# A helical minibinder against the FAD assembly factor SdhE

A phenylalanine sits among arginines on one helix of SdhE, offering an aromatic ring in otherwise highly charged surroundings. That helix, its adjoining loop and a nearby acidic stretch formed the site for a 63-residue minibinder against this FAD assembly factor from Caulobacterales. All structures and binding outcomes described here were computed, and none was measured.

Target sequence: MTIDHDSRLRRLRFRAWHRGFREADLILGPFADNHAQTLTPEQLDRLEALLENPDREIYAWIVGQEATPEAFETDVLAMIRTFRFEAHAVRPIGDGA

Starting binder: HLSIDQIVQIAYEQIYYFFKENPKKVLKALGIEVKDEDEKEVSINRLINEALQLVDEIAELLQ

Backbone model:
């Protein structure tokens, strides 16, 4: 186990939760919390590259509001879209029982 | 007393909020020119990540 990997995940989760754009925070933060620890190093590279972009662009790509540049149309972005869809489709209102 | 993990978290938050609240000041101090608001946001995001990496390197030396 390398300290660099654990630190990378800590930074990544922090960055995902702290976008300054509420709608993006509520997708990217939970995605990182649930999935970052299982991503390969190459997938982490792709997620980190995605997070460098302006928050509005990232959100627009996730929800399909704008076309995604080829550089960022990756497996990780697809995972984020699936995560968003499943979170809305699987958790009905009142799921506190 | 604060743990190393708590110090790292505080440093992360201080860096994030300062850079986000003072982007022009940060960029000017580093001599970075940007052409529009998108480039400004990208530059600040990258600088935040670099600063967080430095915090982690220092924290590693403390352990």

Binder helix 1 ran past the target's Arg10, Phe14 and His18. Helix 3 reached from the target's Pro54 and its acidic neighbors across to Arg15, Arg11 and the N-terminal end. Each design was made from, and compared with, the best sequence so far, called the parent sequence.

## Helix 3 and the phenylalanine patch

The first design changed Val42 to Ile and Gln53 to Glu on helix 3, where the old residues rested against the target's Pro54 and Arg11, respectively. It was predicted to bind more tightly and became the parent sequence. Both new residues kept the same partners. Isoleucine may have covered the proline ring better, and glutamate may have suited the arginine's positive charge, although no salt bridge appeared.

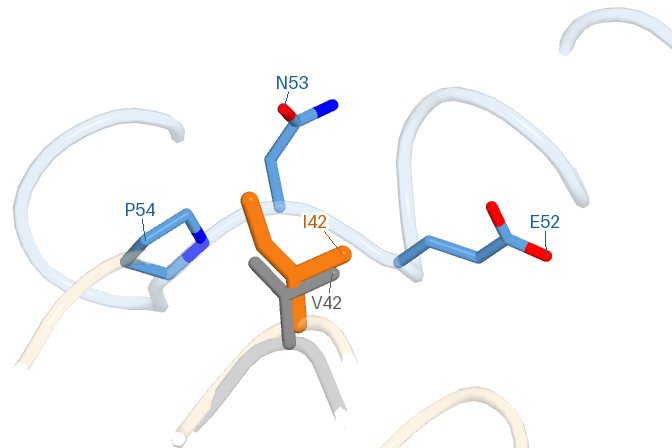
Val42 to Ile near the target's Glu52, Asn53 and Pro54, with the old side chain gray, the new one orange and target residues blue. Only one of the repeated predictions is pictured each time, with dashes for its possible hydrogen bonds; a bond that most other predictions lack is treated as absent in the text.

Next came Tyr12 to Gln, Glu13 to Met, Tyr16 to Leu and Asn45 to Gln. The first three positions all touched the target's Phe14. Tyr12 also lay against its Arg10 and Arg11, while Tyr16 hydrogen-bonded to the target backbone at His18 and Gly20, and Asn45 did so at Glu52. Predicted binding was much weaker, and the binder could not be placed reliably. Removing both aromatic rings may have stripped too much surface from around Phe14.

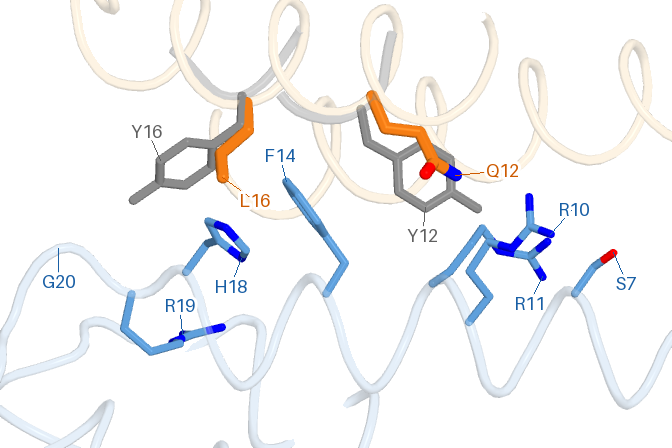
Tyr12 to Gln and Tyr16 to Leu, overlaid on the parent's pose near the target's Arg10, Arg11, Phe14 and His18.

Another design combined Glu13 to Ser, Asp38 to Asn and Leu54 to Lys. Glu13 leaned on the target's Phe14, and Leu54 had no steady target contact. Asp38 touched the target's Pro54 and formed a salt bridge with its Arg56, but also sat near its like-charged Glu57. This design was predicted to bind more weakly. Its position on the target was uncertain, so contacts could not explain the loss.

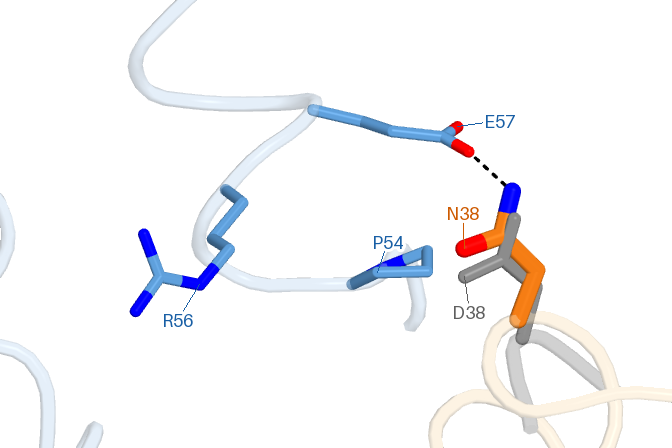
Asp38 to Asn beside the target's Pro54, Arg56 and Glu57.

Along helix 3, Ile42 to Val was then combined with Leu52 to Phe and Glu60 to Asn. Ile42 touched the target's Pro54, Leu52 lay against its Arg11 and Phe14, and Glu60 sat near its Asp4. Weaker predicted binding followed, without a dependable binding mode. A rigid ring may have fitted poorly in the leucine's space, but the return to valine could also have contributed.

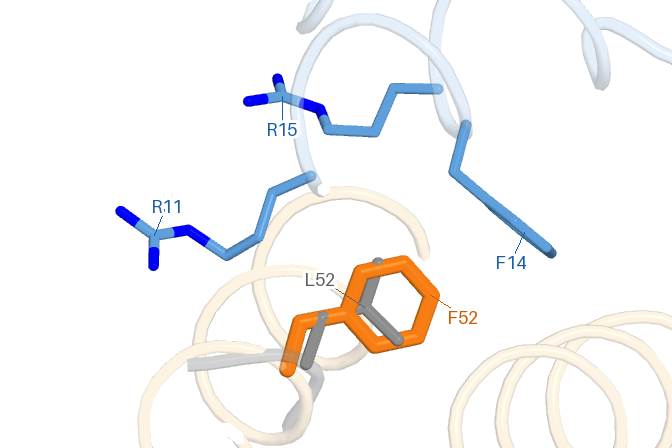
Leu52 to Phe beside the target's Arg11, Phe14 and Arg15.

Glu13 to Ser and Asp38 to Asn were tried again without the lysine, altering the contacts with the target's Phe14 and its Pro54 region. The pair was predicted to bind more weakly than the parent sequence. Ser13 only grazed Phe14, while Asn38 stayed on Pro54 and hydrogen-bonded to the target's Glu57 instead of pairing with Arg56. Either the lost cover over the ring or the lost salt bridge could have been responsible.

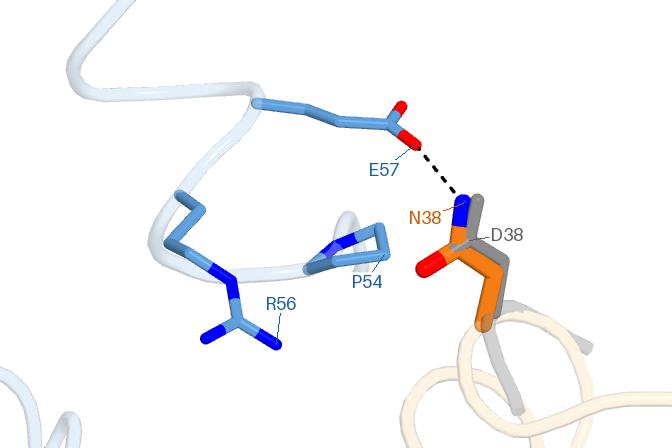
Asp38 to Asn with the target's Pro54, Arg56 and Glu57.

Glu13 to Trp and Tyr16 to Trp replaced two neighbors of the target's Phe14, the tyrosine also reaching its His18 and Gly20. Predicted binding was weaker. Both tryptophans touched Phe14 and His18, and the binder's Asp56 gained a salt bridge to the target's Arg10, although the hydrogen bond to Gly20 disappeared. Two indole rings may have been too bulky to sit comfortably here, despite the added contacts.

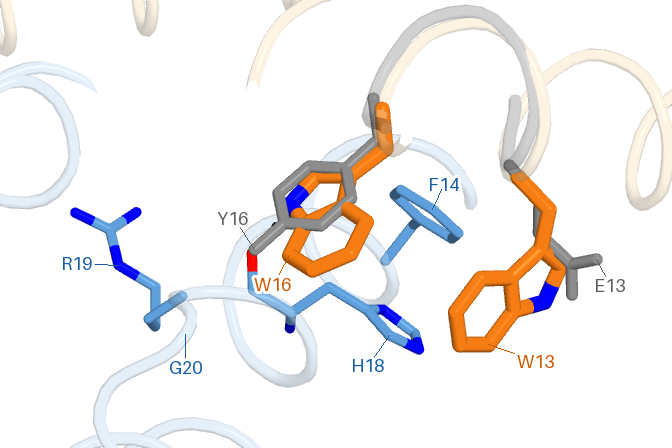
Glu13 to Trp and Tyr16 to Trp beside the target's Phe14, His18, Arg19 and Gly20.

## The acidic stretch and the arginine face

The following design carried Val8 to Lys, Glu41 to Leu, Ile42 to Leu and Glu53 to Tyr. Val8 touched the target's Arg10 and Glu53 its Arg11. Glu41 and Ile42 both met the target's Pro54, with Glu41 also hydrogen-bonding to the backbone of its Asp55. The design was predicted to bind far more weakly and had no settled placement. Lysine beside Arg10 would invite repulsion, and a leucine side chain cannot form hydrogen bonds, so several causes were plausible.

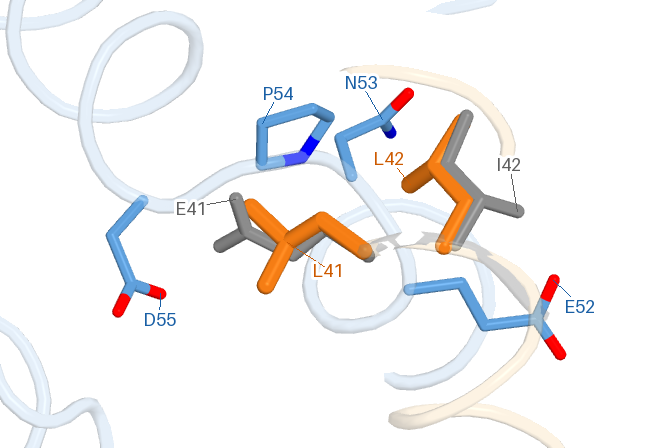
Glu41 to Leu and Ile42 to Leu, overlaid on the parent's pose near the target's Pro54 and Asp55.

Tyr16 to Phe, Asn45 to Ser, Glu53 to Asp and Asp56 to Thr came together. Tyr16 and Asn45 supplied hydrogen bonds to the target backbone, Glu53 touched the target's Arg11, and Asp56 formed a salt bridge with that arginine. Predicted binding became much weaker, leaving the arrangement of the complex unclear. The edits may have removed too many polar anchors at once, including the charge pairing with Arg11.

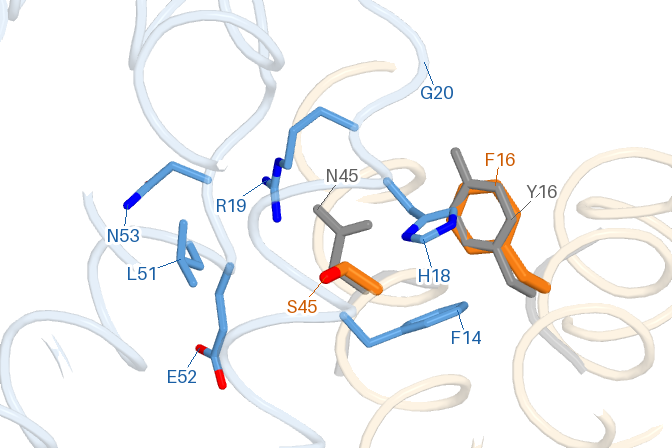
Tyr16 to Phe and Asn45 to Ser, overlaid on the parent's pose near the target's Phe14, His18 and Glu52.

The next edits were Gln9 to Met, Tyr16 to Thr, Glu50 to Lys and Glu60 to Lys. Gln9 just brushed the target's Phe14, and Tyr16 spanned Phe14 and the adjoining loop. Glu50 had no lasting target contact, while Glu60 lay near the target's Asp4. Predicted binding was stronger, and this became the parent sequence.

Met9 settled against the target's Arg10 and Phe14, and Lys60 formed a salt bridge with Asp4. Thr16 kept only the Phe14 contact, but the binder's Lys20 now hydrogen-bonded to the backbone of the target's Arg19. Lys50 stayed clear of the target. Better cover of the ring and a switch from repulsion to attraction were likely contributors. The tyrosine's hydrogen bonds appeared dispensable in this combination.

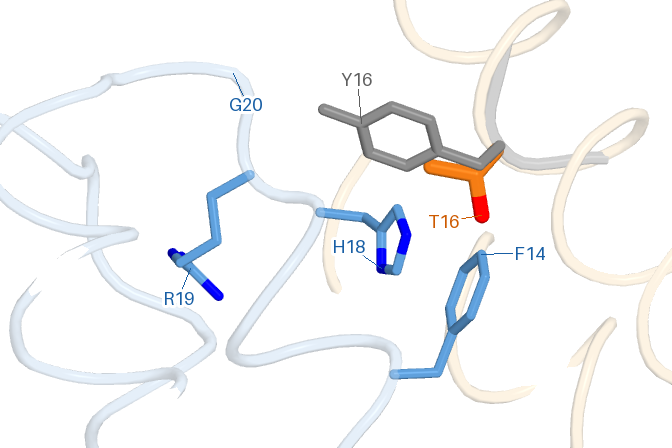
Tyr16 to Thr beside the target's Phe14, His18, Arg19 and Gly20.

Lys20 to Tyr, Glu41 to Ile and Asn45 to Lys then changed residues that hydrogen-bonded to the target backbone at Arg19, Asp55 and Glu52, respectively. The result was predicted to bind much more weakly, and no trustworthy complex emerged. Backbone hydrogen bonds depend on side-chain reach and geometry, which these replacements probably failed to reproduce.

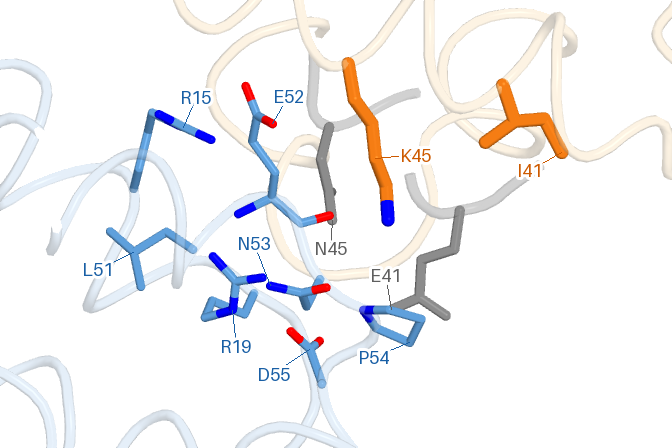
Glu41 to Ile and Asn45 to Lys, overlaid on the parent's pose near the target's Arg15, Glu52, Pro54 and Asp55.

Tyr12 to Arg and Leu52 to Asp altered the middle of the interface. The tyrosine lay across the target's Arg10, Arg11 and Phe14, and the leucine against its Arg11 and Arg15. Predicted binding was far weaker, with the binder's location unresolved. Arginines offer hydrocarbon stems as well as charged tips, and these edits probably sacrificed packing against the stems while adding a positive charge to an already basic patch.

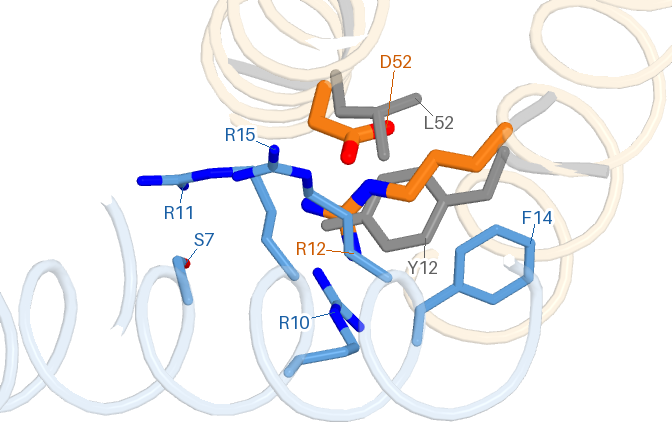
Tyr12 to Arg and Leu52 to Asp, overlaid on the parent's pose near the target's Arg10, Arg11, Phe14 and Arg15.

A further design made Met9 to Ile, Asp38 to Glu, Glu41 to Gln and Asp56 to Asn. Met9 touched the target's Arg10 and Phe14, Asp38 and Glu41 met its Pro54, and Asp56 now bridged to both Arg10 and Arg11. Conservative as the edits were, the design was predicted to bind far more weakly and could not be positioned with confidence. Neutralizing Asp56 was one likely cause, and losing methionine's reach another.

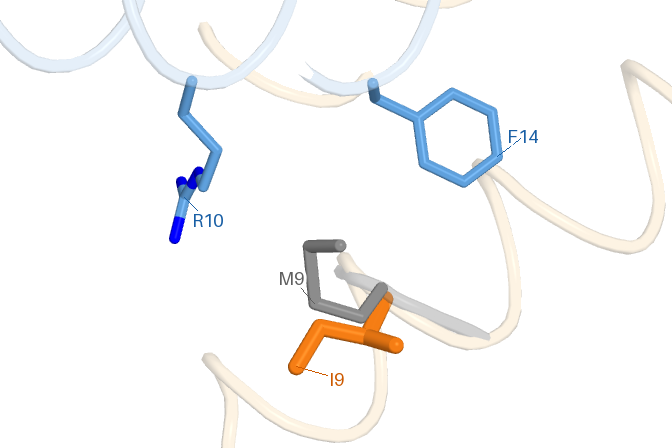
Met9 to Ile, overlaid on the parent's pose near the target's Arg10 and Phe14.

## Around the proline and across the center

Tyr12 to Met was joined by Asp38 to Arg and Arg46 to Ala. Tyr12 covered the target's Arg10, Arg11 and Phe14, Asp38 sat by its Pro54 and Glu57, and Arg46 formed a salt bridge with its Glu52. Predicted binding was weaker. Met12 no longer reached Arg10, and Ala46 scarcely met Glu52. Arg38 left Pro54 but formed a salt bridge with Glu57, apparently too little to offset those losses.

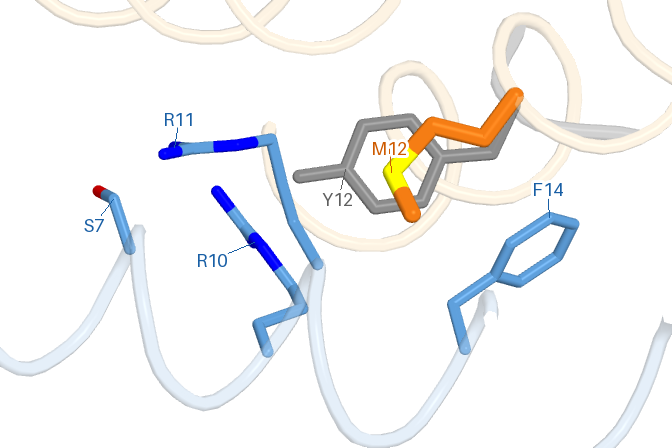
Tyr12 to Met beside the target's Arg10, Arg11 and Phe14.

The next design combined Leu30 to Ala, Asp38 to Asn and Leu54 to Lys. Neither leucine, on helices 2 and 3, made steady target contact, while Asp38 touched the target's Pro54 near its Glu57. It was predicted to bind much more tightly and was carried forward as the parent sequence.

Asn38 kept Pro54 and replaced a like-charge approach with a hydrogen bond to Glu57. The binder's Asn45 and Ile48 gained contacts with the target's Arg15, though Asn49 and Lys20 lost some packing. Ala30 and Lys54 stayed off the target, so any effect of theirs was presumably indirect. Both earlier designs containing Asn38 had also carried Ser13, which cast suspicion on the serine, although the parent sequence had since changed.

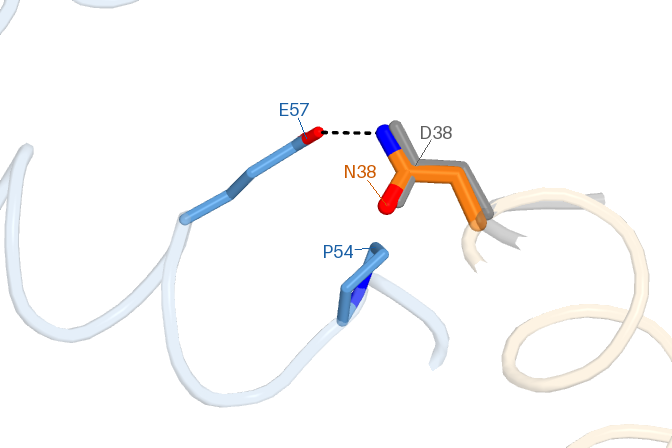
Asp38 to Asn beside the target's Pro54 and Glu57.

Leu52 to Ile and Glu53 to Lys followed. Leu52 nestled among the target's Arg11, Phe14 and Arg15, and Glu53 rested on Arg11. Predicted binding was much weaker. Ile52 kept the arginines but lost Phe14, perhaps because it branches closer to the backbone. Lys53 still touched Arg11, now placing like charges together. Either edit could have been costly.

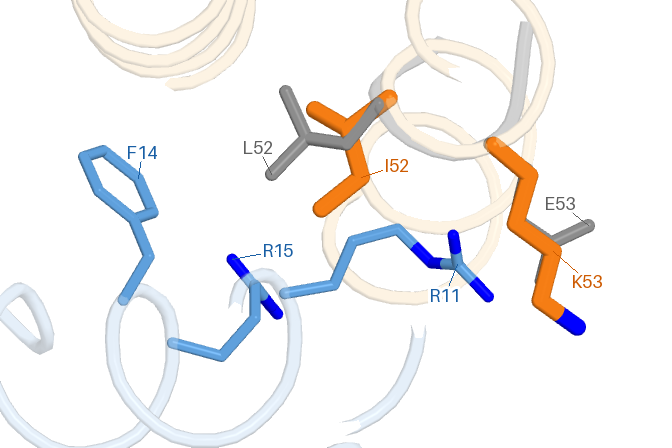
Leu52 to Ile and Glu53 to Lys beside the target's Arg11, Phe14 and Arg15.

Thr16 to Val, Asn45 to Val and Leu52 to Gln were also combined. Thr16 and Leu52 both touched the target's Phe14, while Asn45 hydrogen-bonded to its Arg15 and the backbone of its Glu52. This design was predicted to bind far more weakly, with no convincing orientation on the target. Valine could not replace the asparagine's hydrogen bonds, and glutamine probably suited the leucine's nonpolar contacts poorly.

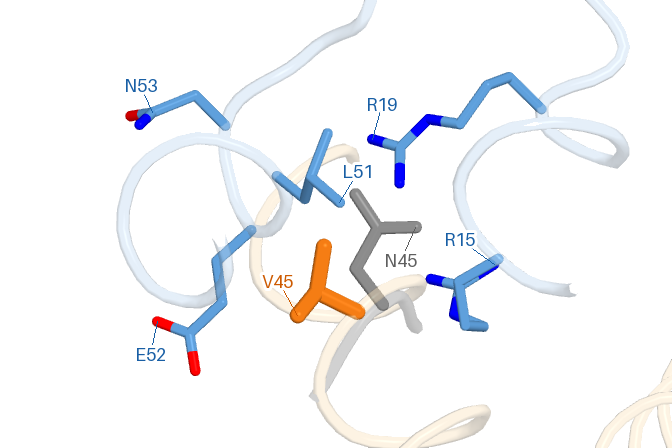
Asn45 to Val, overlaid on the parent's pose near the target's Arg15 and Glu52.

## The interface as a whole

The best design was the one that introduced Ala30, Asn38 and Lys54, retaining Ile42, Glu53, Met9, Thr16, Lys50 and Lys60 from earlier rounds. It had a confidently modelled interface and was predicted to bind much more tightly than the starting binder.

Final binder: HLSIDQIVMIAYEQITYFFKENPKKVLKAAGIEVKDENEKEISINRLINKALEKVDEIAKLLQ

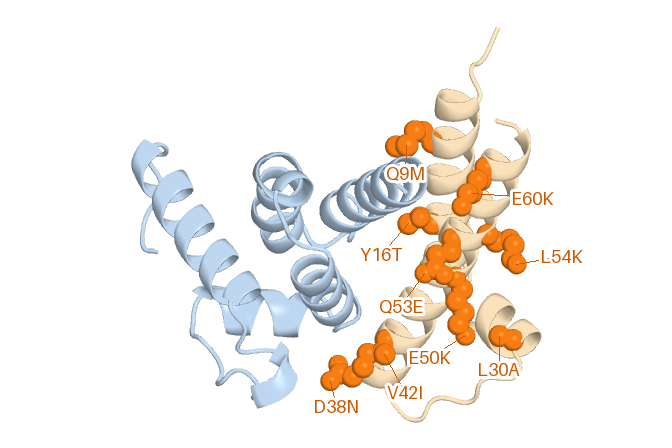
The final complex, with the target pale blue, the binder pale orange and side chains that differ from the start as orange spheres.

Because edits came in groups, individual preferences remained inferences. The predictions favored close packing around the target's Phe14 and neighboring arginine stems, supplied by the binder's Met9, Tyr12, Glu13, Thr16 and Leu52. They favored acidic binder residues at positions 53 and 56 facing the target's arginines, with Lys60 and Arg46 opposite its Asp4 and Glu52. Around the target's Pro54, they favored nonpolar Ile42 alongside hydrogen-bonding Asn38, Glu41 and Asn45.

Designs with weaker predicted binding suggested what to avoid: replacing Tyr12 or Leu52, shrinking position 13, crowding Phe14 with tryptophans, neutralizing Asp56, giving up the hydrogen bonds of Glu41 and Asn45, or placing positive charges against the target's Arg10 and Arg11.